Student: How does a binder grip a surface where acidic side chains, which like to stay in water, sit beside a tyrosine and a proline-leucine loop that offer nonpolar contact? That is the problem posed by this site on the non-heme iron oxygenase ferredoxin subunit from Acuticoccus.

The target sequence is: MSGTEETTNWVVAASISDIDALEEGMALSVELGGTAIALCPFEGEVYAINDVCSHGAALLSEGYLDGCFIECPLHQGLFDVRDGSPQSAPVTAPVASYRVKVEDGKVLVALPS

The starting minibinder, of 67 residues, is: SMDFARMSREEQERAIEELERMAREAGSKEGLRAAPRARAYVKEPDEPDAEEVYRRFERVFERLAAQ

The two are predicted to dock like this:
């Protein structure tokens, strides 16, 4: 059921003003239906990935966002925020990524139902 | 010079916040990376690379404080 535009579970995650208020190198942590999500701005877009590092114990939103790469602050593994893919050791597994749209000044994230 | 590892937890948190402030004023990516790393390792004291992270923090802190 989830995964098509008509049946997709779009959840309001933040206002675009919350994103605009972020300082350089920051992501925004939100909790949606019990899932921690990092909202990551890059080149005028907003990307959403699971906030829990696949290596464990740390939140990606607490690390440094350099362009499209977010660095887990523990062990410095890098993830591409556009698709959640691991970019450097020690991380080898991706984190979940989520579709995002902006409507009426709100950032909406597609969650599985 | 700073000895970050021997500071109290409260002193460490203040130093991290000060590095963040200095790094944002200077536009220092080095500082913006070093501060959250130090914060994470303070929470995980048994990590084997913590000493290296702290020494990096100290070098960046001293460099920015000298400006």
């Amino acid at each position: 059921m989830s995964g098509t535009e008509e049946t997709t579970n779009w959840v309001v995650a933040a206002s675009i003003s919350d994103i605009d208020a972020l300082e350089e190198g920051m992501a925004l942590s939100v909790e949606l239906g019990g899932t921690a999500i990092a909202l990551c701005p890059f080149e005028g877009e907003v990307y959403a990935i699971n906030d829990v590092c696949s290596h464990g114990a740390a939140l990606l939103s607490e690390g440094y966002l350099d362009g499209c790469f977010i660095e887990c602050p523990l062990h410095q593994g890098l993830f591409d925020v556009r698709d959640g893919s691991p970019q450097s050791a020690p991380v080898t597994a991706p984190v979940a990524s989520y579709r995002v749209k902006v409507e009426d000044g709100k950032v909406l994230v597609a969650l599985p139902s | 010079s700073m000895d970050f590892a021997r500071m109290s937890r409260e002193e460490q948190e203040r130093a991290i916040e000060e590095l963040e402030r200095m790094a944002r004023e200077a536009g220092s990516k080095e500082g913006l990376r070093a501060a959250p790393r130090a914060r994470a390792y303070v929470k995980e004291p048994d990590e084997p690379d913590a000493e290296e992270v702290y020494r990096r923090f100290e070098r960046v802190f001293e460099r920015l404080a000298a400006q």

Tutor: It has to balance charge against shape. Each mutant carries swaps in the binder and is compared with the reference, the best design so far. All structures and binding outcomes here are computed predictions, not measurements.

Student: Binder Glu47, in a loop, hydrogen-bonds to target His75, while Asp49, in helix 3, grazes target His75 and Gln76. Can E47N/D49H be regarded as beneficial?

Tutor: No, it is predicted to be highly detrimental, with no reliable bound arrangement. Losing acids near His75 may matter, but the two swaps cannot be separated.

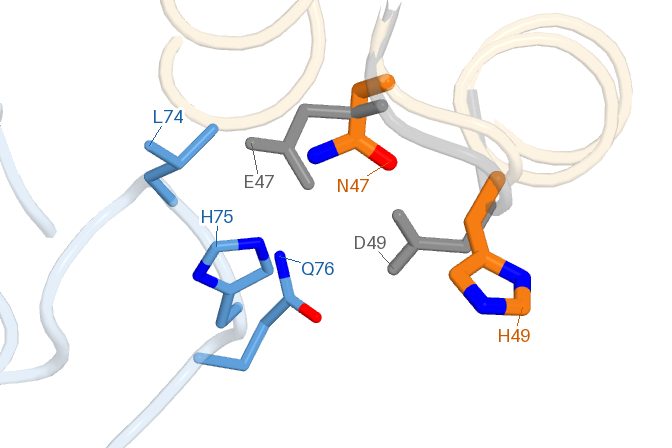
E47N/D49H overlaid on the reference pose near target Leu74, His75 and Gln76, with old side chains gray, new ones orange and target residues blue. These views use one predicted model apiece and draw its polar contacts as dashes; only those that persist from model to model count as bonds in the text.

Student: Suppose only that lightly touching Asp49 changes, through D49Q. Would the binder be poorer?

Tutor: Yes, a far poorer one is predicted, and its placement becomes uncertain. Such faint contacts don't explain this; perhaps the aspartate steadies the neighboring binder loop.

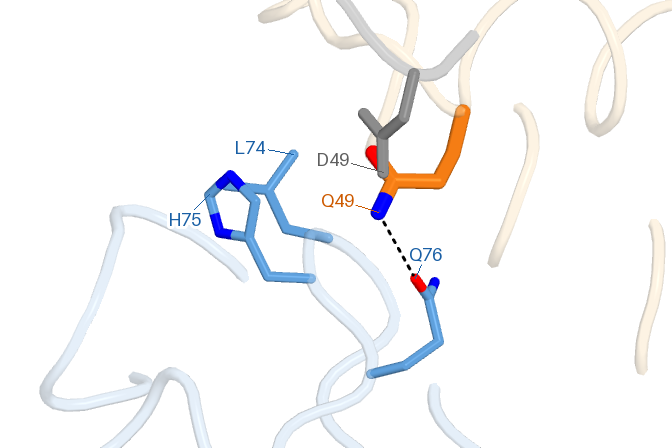
D49Q beside target Leu74, His75 and Gln76.

Student: Binder Arg37, in helix 2, forms a salt bridge with target Glu71 and rests on Gln76. Is R37F/E47R, which also replaces the partner of target His75, harmful or helpful?

Tutor: Very harmful, the prediction suggests. No convincing complex emerges, possibly because a salt bridge is removed while the loop's charge changes.

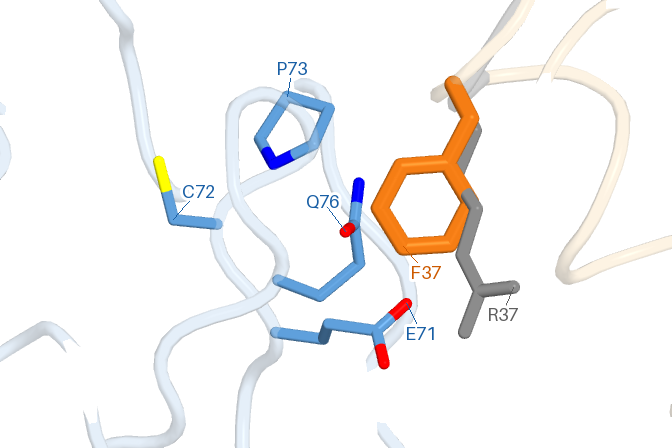
R37F overlaid on the reference pose near target Glu71, Cys72, Pro73 and Gln76.

Student: Binder Arg33, in helix 2, lies against target Tyr64 and pairs with Glu71. Is the binder worse than the reference after R33K/E47L?

Tutor: Yes, it is expected to bind far worse, with no trustworthy pose. Lysine keeps the charge with less reach, and leucine's side chain cannot hydrogen-bond to target His75. Either could be responsible.

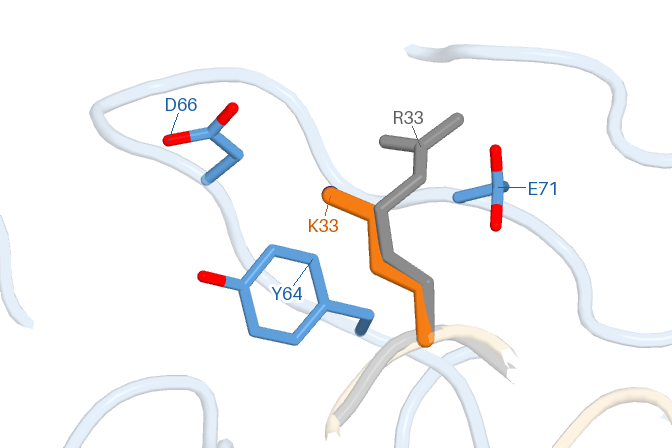
R33K overlaid on the reference pose near target Tyr64, Asp66 and Glu71.

Student: R37S/D49S shortens the binder's arginine at target Glu71 and its aspartate near target His75. Does that benefit engagement?

Tutor: No, it is computed to be very detrimental, leaving the binding geometry unresolved. Serines may be too short to replace those contacts, and both charges are gone.

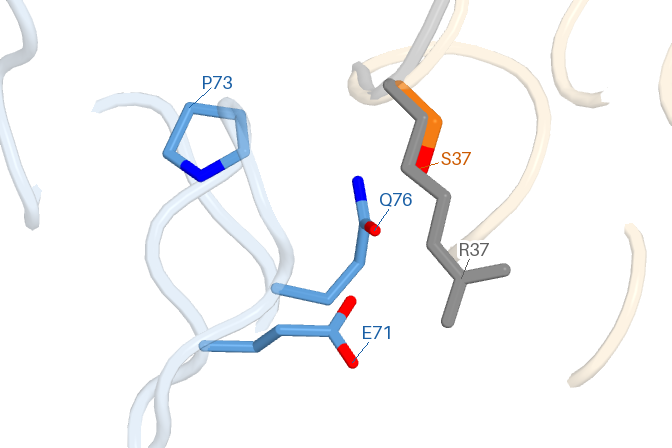
R37S overlaid on the reference pose near target Glu71, Pro73 and Gln76.

Student: Binder Tyr41, in helix 2, and Glu44, in the loop, both touch target Leu74. The tyrosine also hydrogen-bonds to target Gln76 and the His75 backbone. Suppose Y41H/E44N is present. Is the binder poorer?

Tutor: No, it is predicted to be better, and becomes the reference. Both new residues still touch Leu74, though the tyrosine's hydrogen bonds vanish. Binder Pro36 now meets target Gly63, and binder Arg37 trades its salt bridge for a hydrogen bond to Gln76. Smaller side chains may let the helix settle differently, but neither swap can take sole credit.

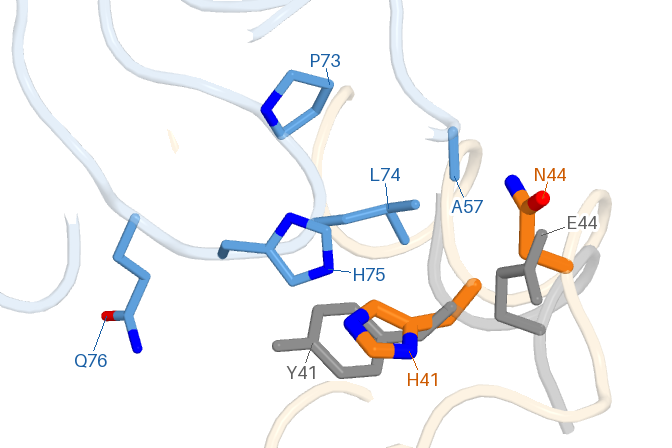
Y41H/E44N beside target Ala57, Pro73, Leu74, His75 and Gln76.

Student: Binder Arg37 now contacts target Pro73 and Gln76, while binder Glu47 touches target Leu74 and hydrogen-bonds to His75. Is R37D/E47D harmful or helpful?

Tutor: Severely harmful, going by the prediction, and no dependable pose remains. An aspartate at 37 might be repelled by target Glu71.

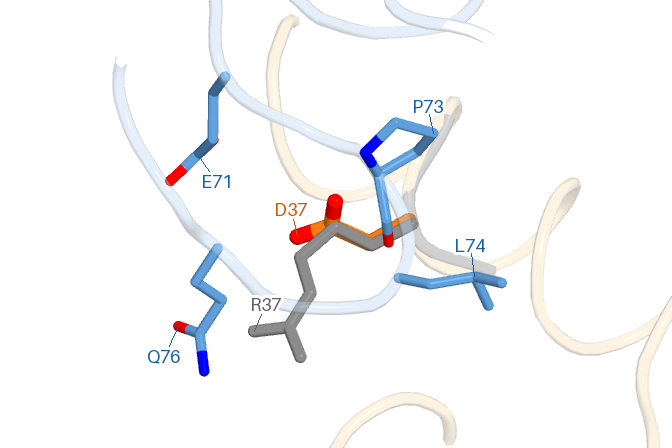
R37D overlaid on the reference pose near target Glu71, Pro73, Leu74 and Gln76.

Student: With E47D alone, shortening that same partner of target Leu74 and His75, is the binder worse than the reference?

Tutor: No, it is predicted to bind better, and the swap is carried forward. Asp47 keeps the Leu74 contact and the hydrogen bond, and also nestles against His75. The shorter acid probably fits more snugly. This also points to R37D as the damaging swap in the previous mutant.

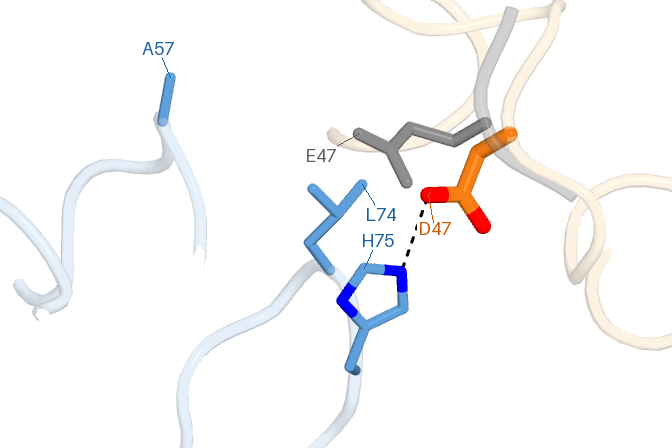
E47D beside target Ala57, Leu74 and His75.

Student: R37Q/D47E replaces the arginine hydrogen-bonded to target Gln76 and restores the longer acid at target His75. Can it be called beneficial?

Tutor: No, it is strongly detrimental in the prediction, with no credible docking. It undoes the recent gain, and glutamine probably adds to the damage, since the earlier design with Glu47 and Arg37 holds a pose.

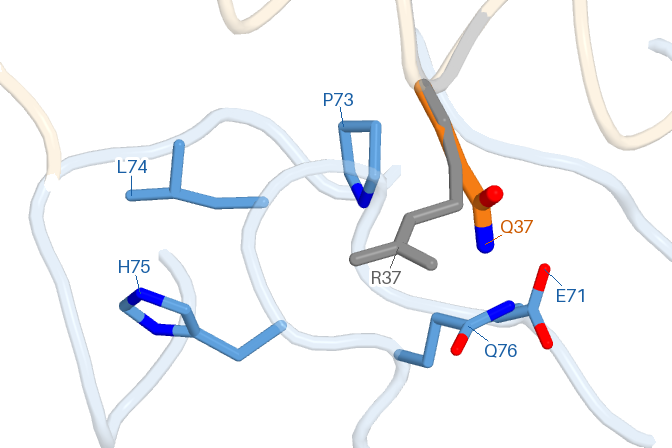
R37Q overlaid on the reference pose near target Glu71, Pro73 and Gln76.

Student: Suppose R33L/R37Q replaces both arginines, the first at target Tyr64 and Glu71, the second at target Gln76. Would the binder be poorer?

Tutor: Yes, a poorer one is expected. Binder Leu33 stays on Tyr64 without the salt bridge, and Gln37 hydrogen-bonds to Glu71 while touching Gln76. Binder Lys29 gains contact with Tyr64, while binder Leu32 leaves target Glu24. Removing positive charge beside an acidic surface is a plausible cost.

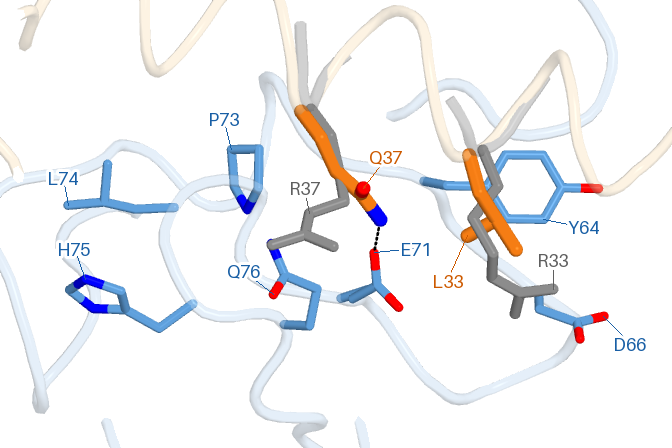
R33L/R37Q beside target Tyr64, Asp66, Glu71 and Gln76.

Student: In helix 2, binder Leu32 touches target Glu24 and Tyr64, and binder Ala40 sits on target Pro73 and Leu74. Is L32I/A40G harmful or helpful?

Tutor: Very harmful to predicted binding, apparently. Ile32 keeps only Tyr64, which binder Lys29 also reaches, and Gly40 scarcely meets the target loop. Glycine removes a packing methyl group and may loosen the helix, though isoleucine's different branching could contribute.

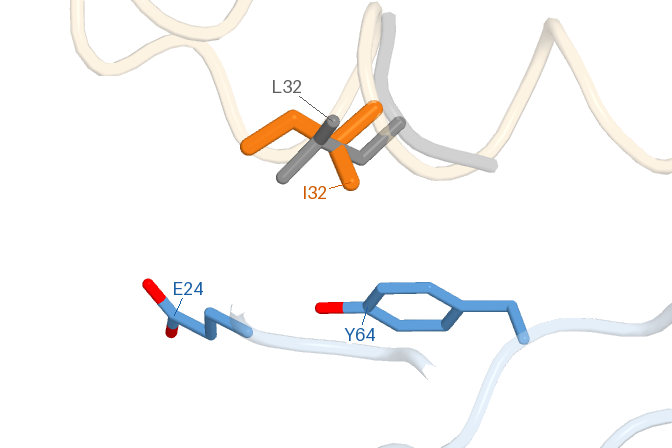
L32I beside target Glu24 and Tyr64.

Student: L32F/R37Q changes that same leucine and the arginine at target Gln76. Is this binder worse than the reference?

Tutor: Yes, it is modelled to bind far worse. Binder Phe32 and Lys29 touch target Tyr64, and binder Gln37 hydrogen-bonds to target Glu71 while lying against Pro73 and Gln76. However, target Glu24 loses both its contact with position 32 and its backbone hydrogen bond to binder Arg24. That edge may be loosening, though neither swap is isolated.

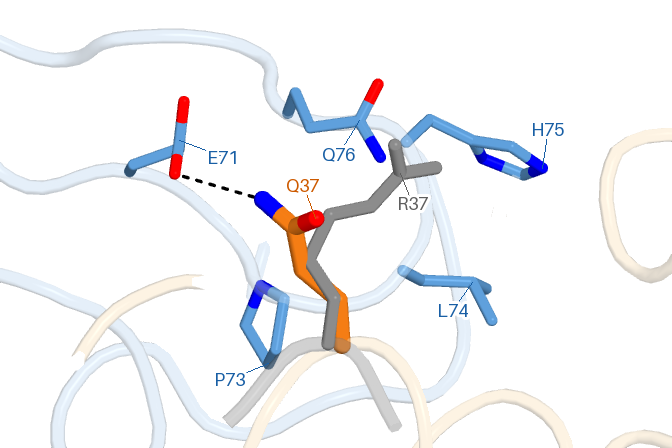
R37Q beside target Glu71, Pro73 and Gln76.

Student: Binder Pro36, in helix 2, rests on target Gly63. Can P36N be regarded as beneficial?

Tutor: No, it is predicted to be highly detrimental, and the binder finds no clear position. With these neighbors, proline may supply a shape or packing that asparagine cannot.

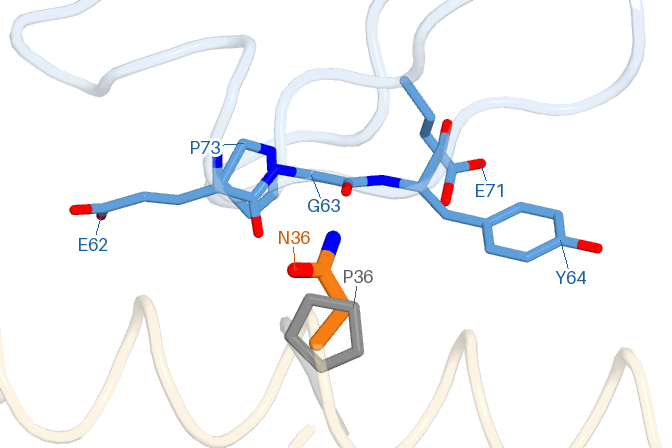
P36N overlaid on the reference pose near target Glu62, Gly63 and Tyr64.

Student: Binder Lys43, in helix 2, forms a salt bridge with target Glu62. Suppose K43R is present. Does the binder become poorer?

Tutor: Yes, far poorer by prediction, with no reliable complex to inspect. The charge is unchanged, so arginine's larger, flatter end may be the difficulty.

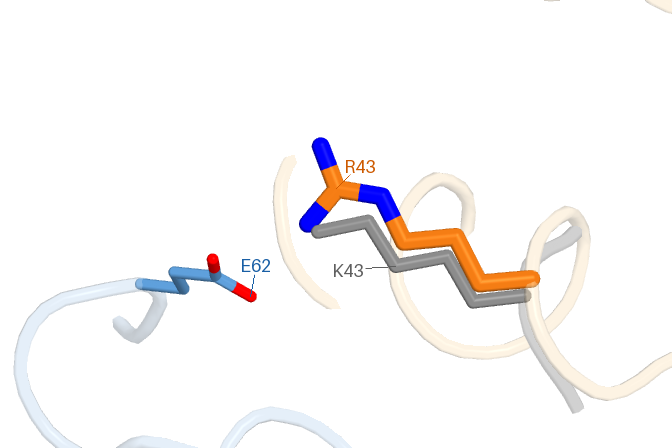
K43R overlaid on the reference pose near target Glu62.

Student: Binder His41 lies against target Leu74 and, in this reference, hydrogen-bonds to its backbone. Is H41F harmful or helpful?

Tutor: Very harmful, as computed. Phe41 keeps the packing but cannot make the hydrogen bond. Binder Arg37 gains packing and a backbone hydrogen bond at target Pro73, but binder Arg24, Leu32 and Asp47 lose, respectively, the salt bridge to target Glu23 and the contacts with target Glu24 and Leu74. A compact polar ring seems to suit this spot.

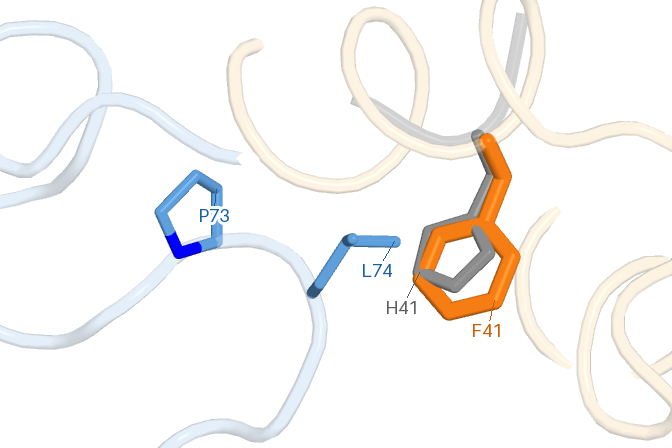
H41F beside target Pro73 and Leu74.

Student: P36N/R37W replaces the proline on target Gly63 and the arginine hydrogen-bonded to target Gln76. Is the result a worse binder than the reference?

Tutor: No, it is predicted to bind better, and takes over as the reference. Asn36 stays on Gly63, while Trp37 spreads across target Glu71, Pro73 and Gln76 and hydrogen-bonds to Glu71. Binder Lys29 gains target Tyr64, and binder Leu32 loses target Glu24. Since P36N alone fares badly, tryptophan makes the difference in this setting, probably by combining a broad ring with a hydrogen-bond donor. Whether Asn36 helps alongside it is unknown.

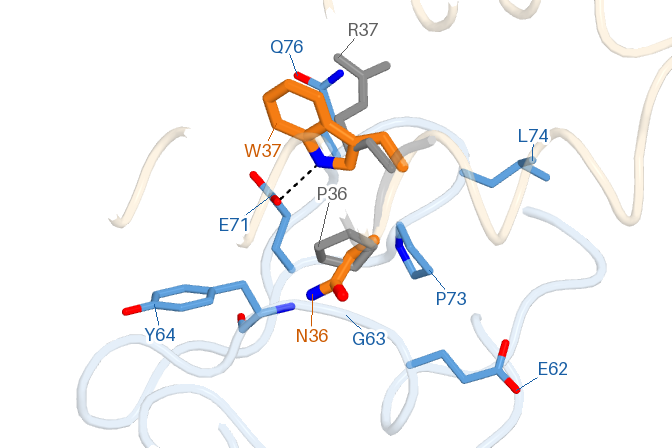
P36N/R37W beside target Gly63, Glu71, Pro73 and Gln76.

Student: Binder Phe61, in helix 3, has no consistent contact with the target. Can F61Y be counted as beneficial?

Tutor: No, it is predicted to be inconsequential, so Phe61 stays. Tyrosine makes no lasting contact either, which probably explains why its hydroxyl matters so little.

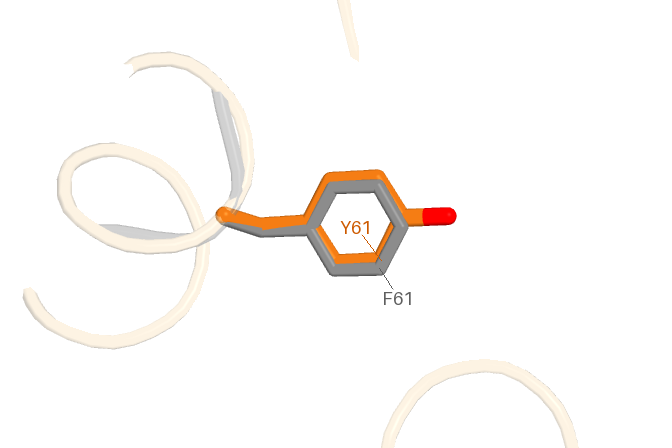
F61Y, with no target residue near enough to be drawn.

Student: Binder Arg24, in helix 1, pairs with target Glu23 and hydrogen-bonds to the backbone of target Glu24. Binder Asn36 touches target Gly63. Would R24N/N36M make a poorer binder?

Tutor: Yes, a far poorer one is expected, without a well-defined pose. Asparagine lacks arginine's charge and reach, and methionine may crowd Gly63. Their shares of the loss are unknown.

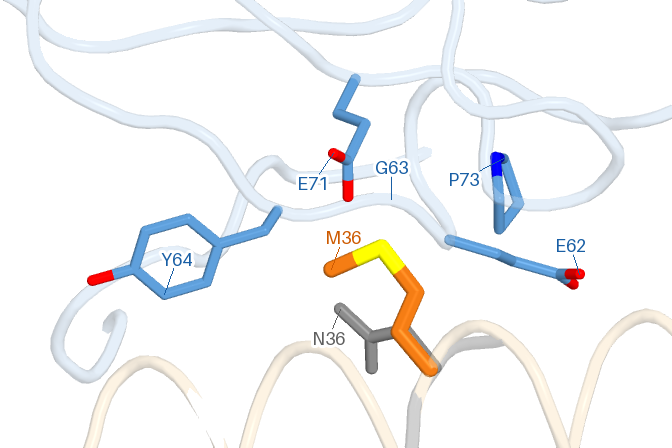
N36M overlaid on the reference pose near target Glu62, Gly63 and Tyr64.

Student: Binder Leu32 rests on target Tyr64, and binder Ala40 on target Pro73 and Leu74. After L32E/A40V, is the binder worse than the reference?

Tutor: Yes, its computed binding is far worse, and its placement is uncertain. Glutamate brings negative charge toward an acidic surface, and valine may be too bulky against the loop. Either could account for it.

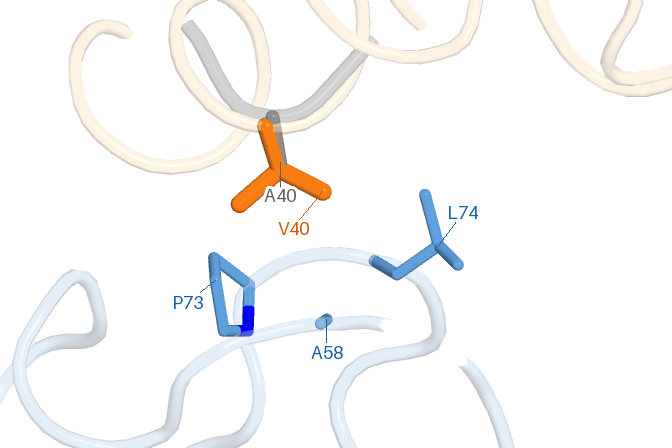
A40V overlaid on the reference pose near target Ala58, Pro73 and Leu74.

Student: Which design comes out best overall?

Tutor: The one carrying P36N/R37W/Y41H/E44N/E47D. It is predicted to bind far better than the start, with a confidently modelled interface.

Its sequence is: SMDFARMSREEQERAIEELERMAREAGSKEGLRAANWARAHVKNPDDPDAEEVYRRFERVFERLAAQ

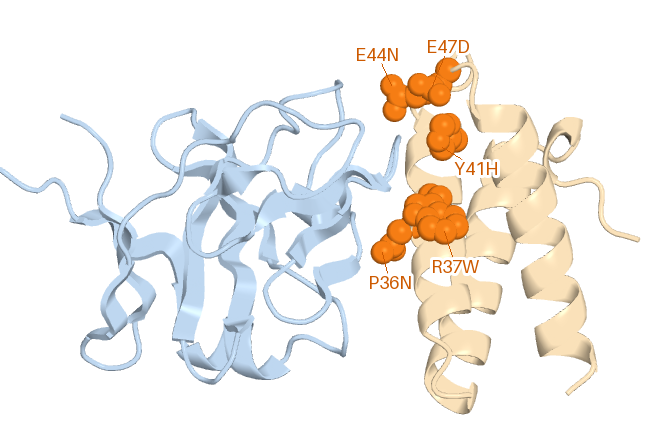
The whole final complex, with the target pale blue, the binder pale orange and the side chains that differ from the start as orange spheres.

Student: What does this target want from a binder?

Tutor: The predictions favor positive charges facing its acids, with helix 2 carrying most of the interface. Binder Arg24, Lys29, Arg33 and Lys43 pair with target Glu23, Asp66, Glu71 and Glu62, respectively, while binder Lys29, Leu32 and Arg33 cover target Tyr64.

Along the target stretch from Glu71 to Gln76, they favor close packing combined with hydrogen bonds. On the binder, that means a broad ring with a donor at 37, accompanied here by Asn36, a small alanine at 40 and a polar histidine at 41, accompanied by Asn44. Short acids at 47 and 49 sit against target His75.

The clearest things to avoid in the binder are aspartate at 37, phenylalanine at 41, arginine at 43, glutamine at 49, and asparagine at 36 while Arg37 remains. Paired swaps also argue, less directly, against removing Arg24 or Arg33, replacing Leu32 or resizing Ala40. Matching charge is not enough for predicted binding here, because side-chain length and shape matter even when the charge stays the same.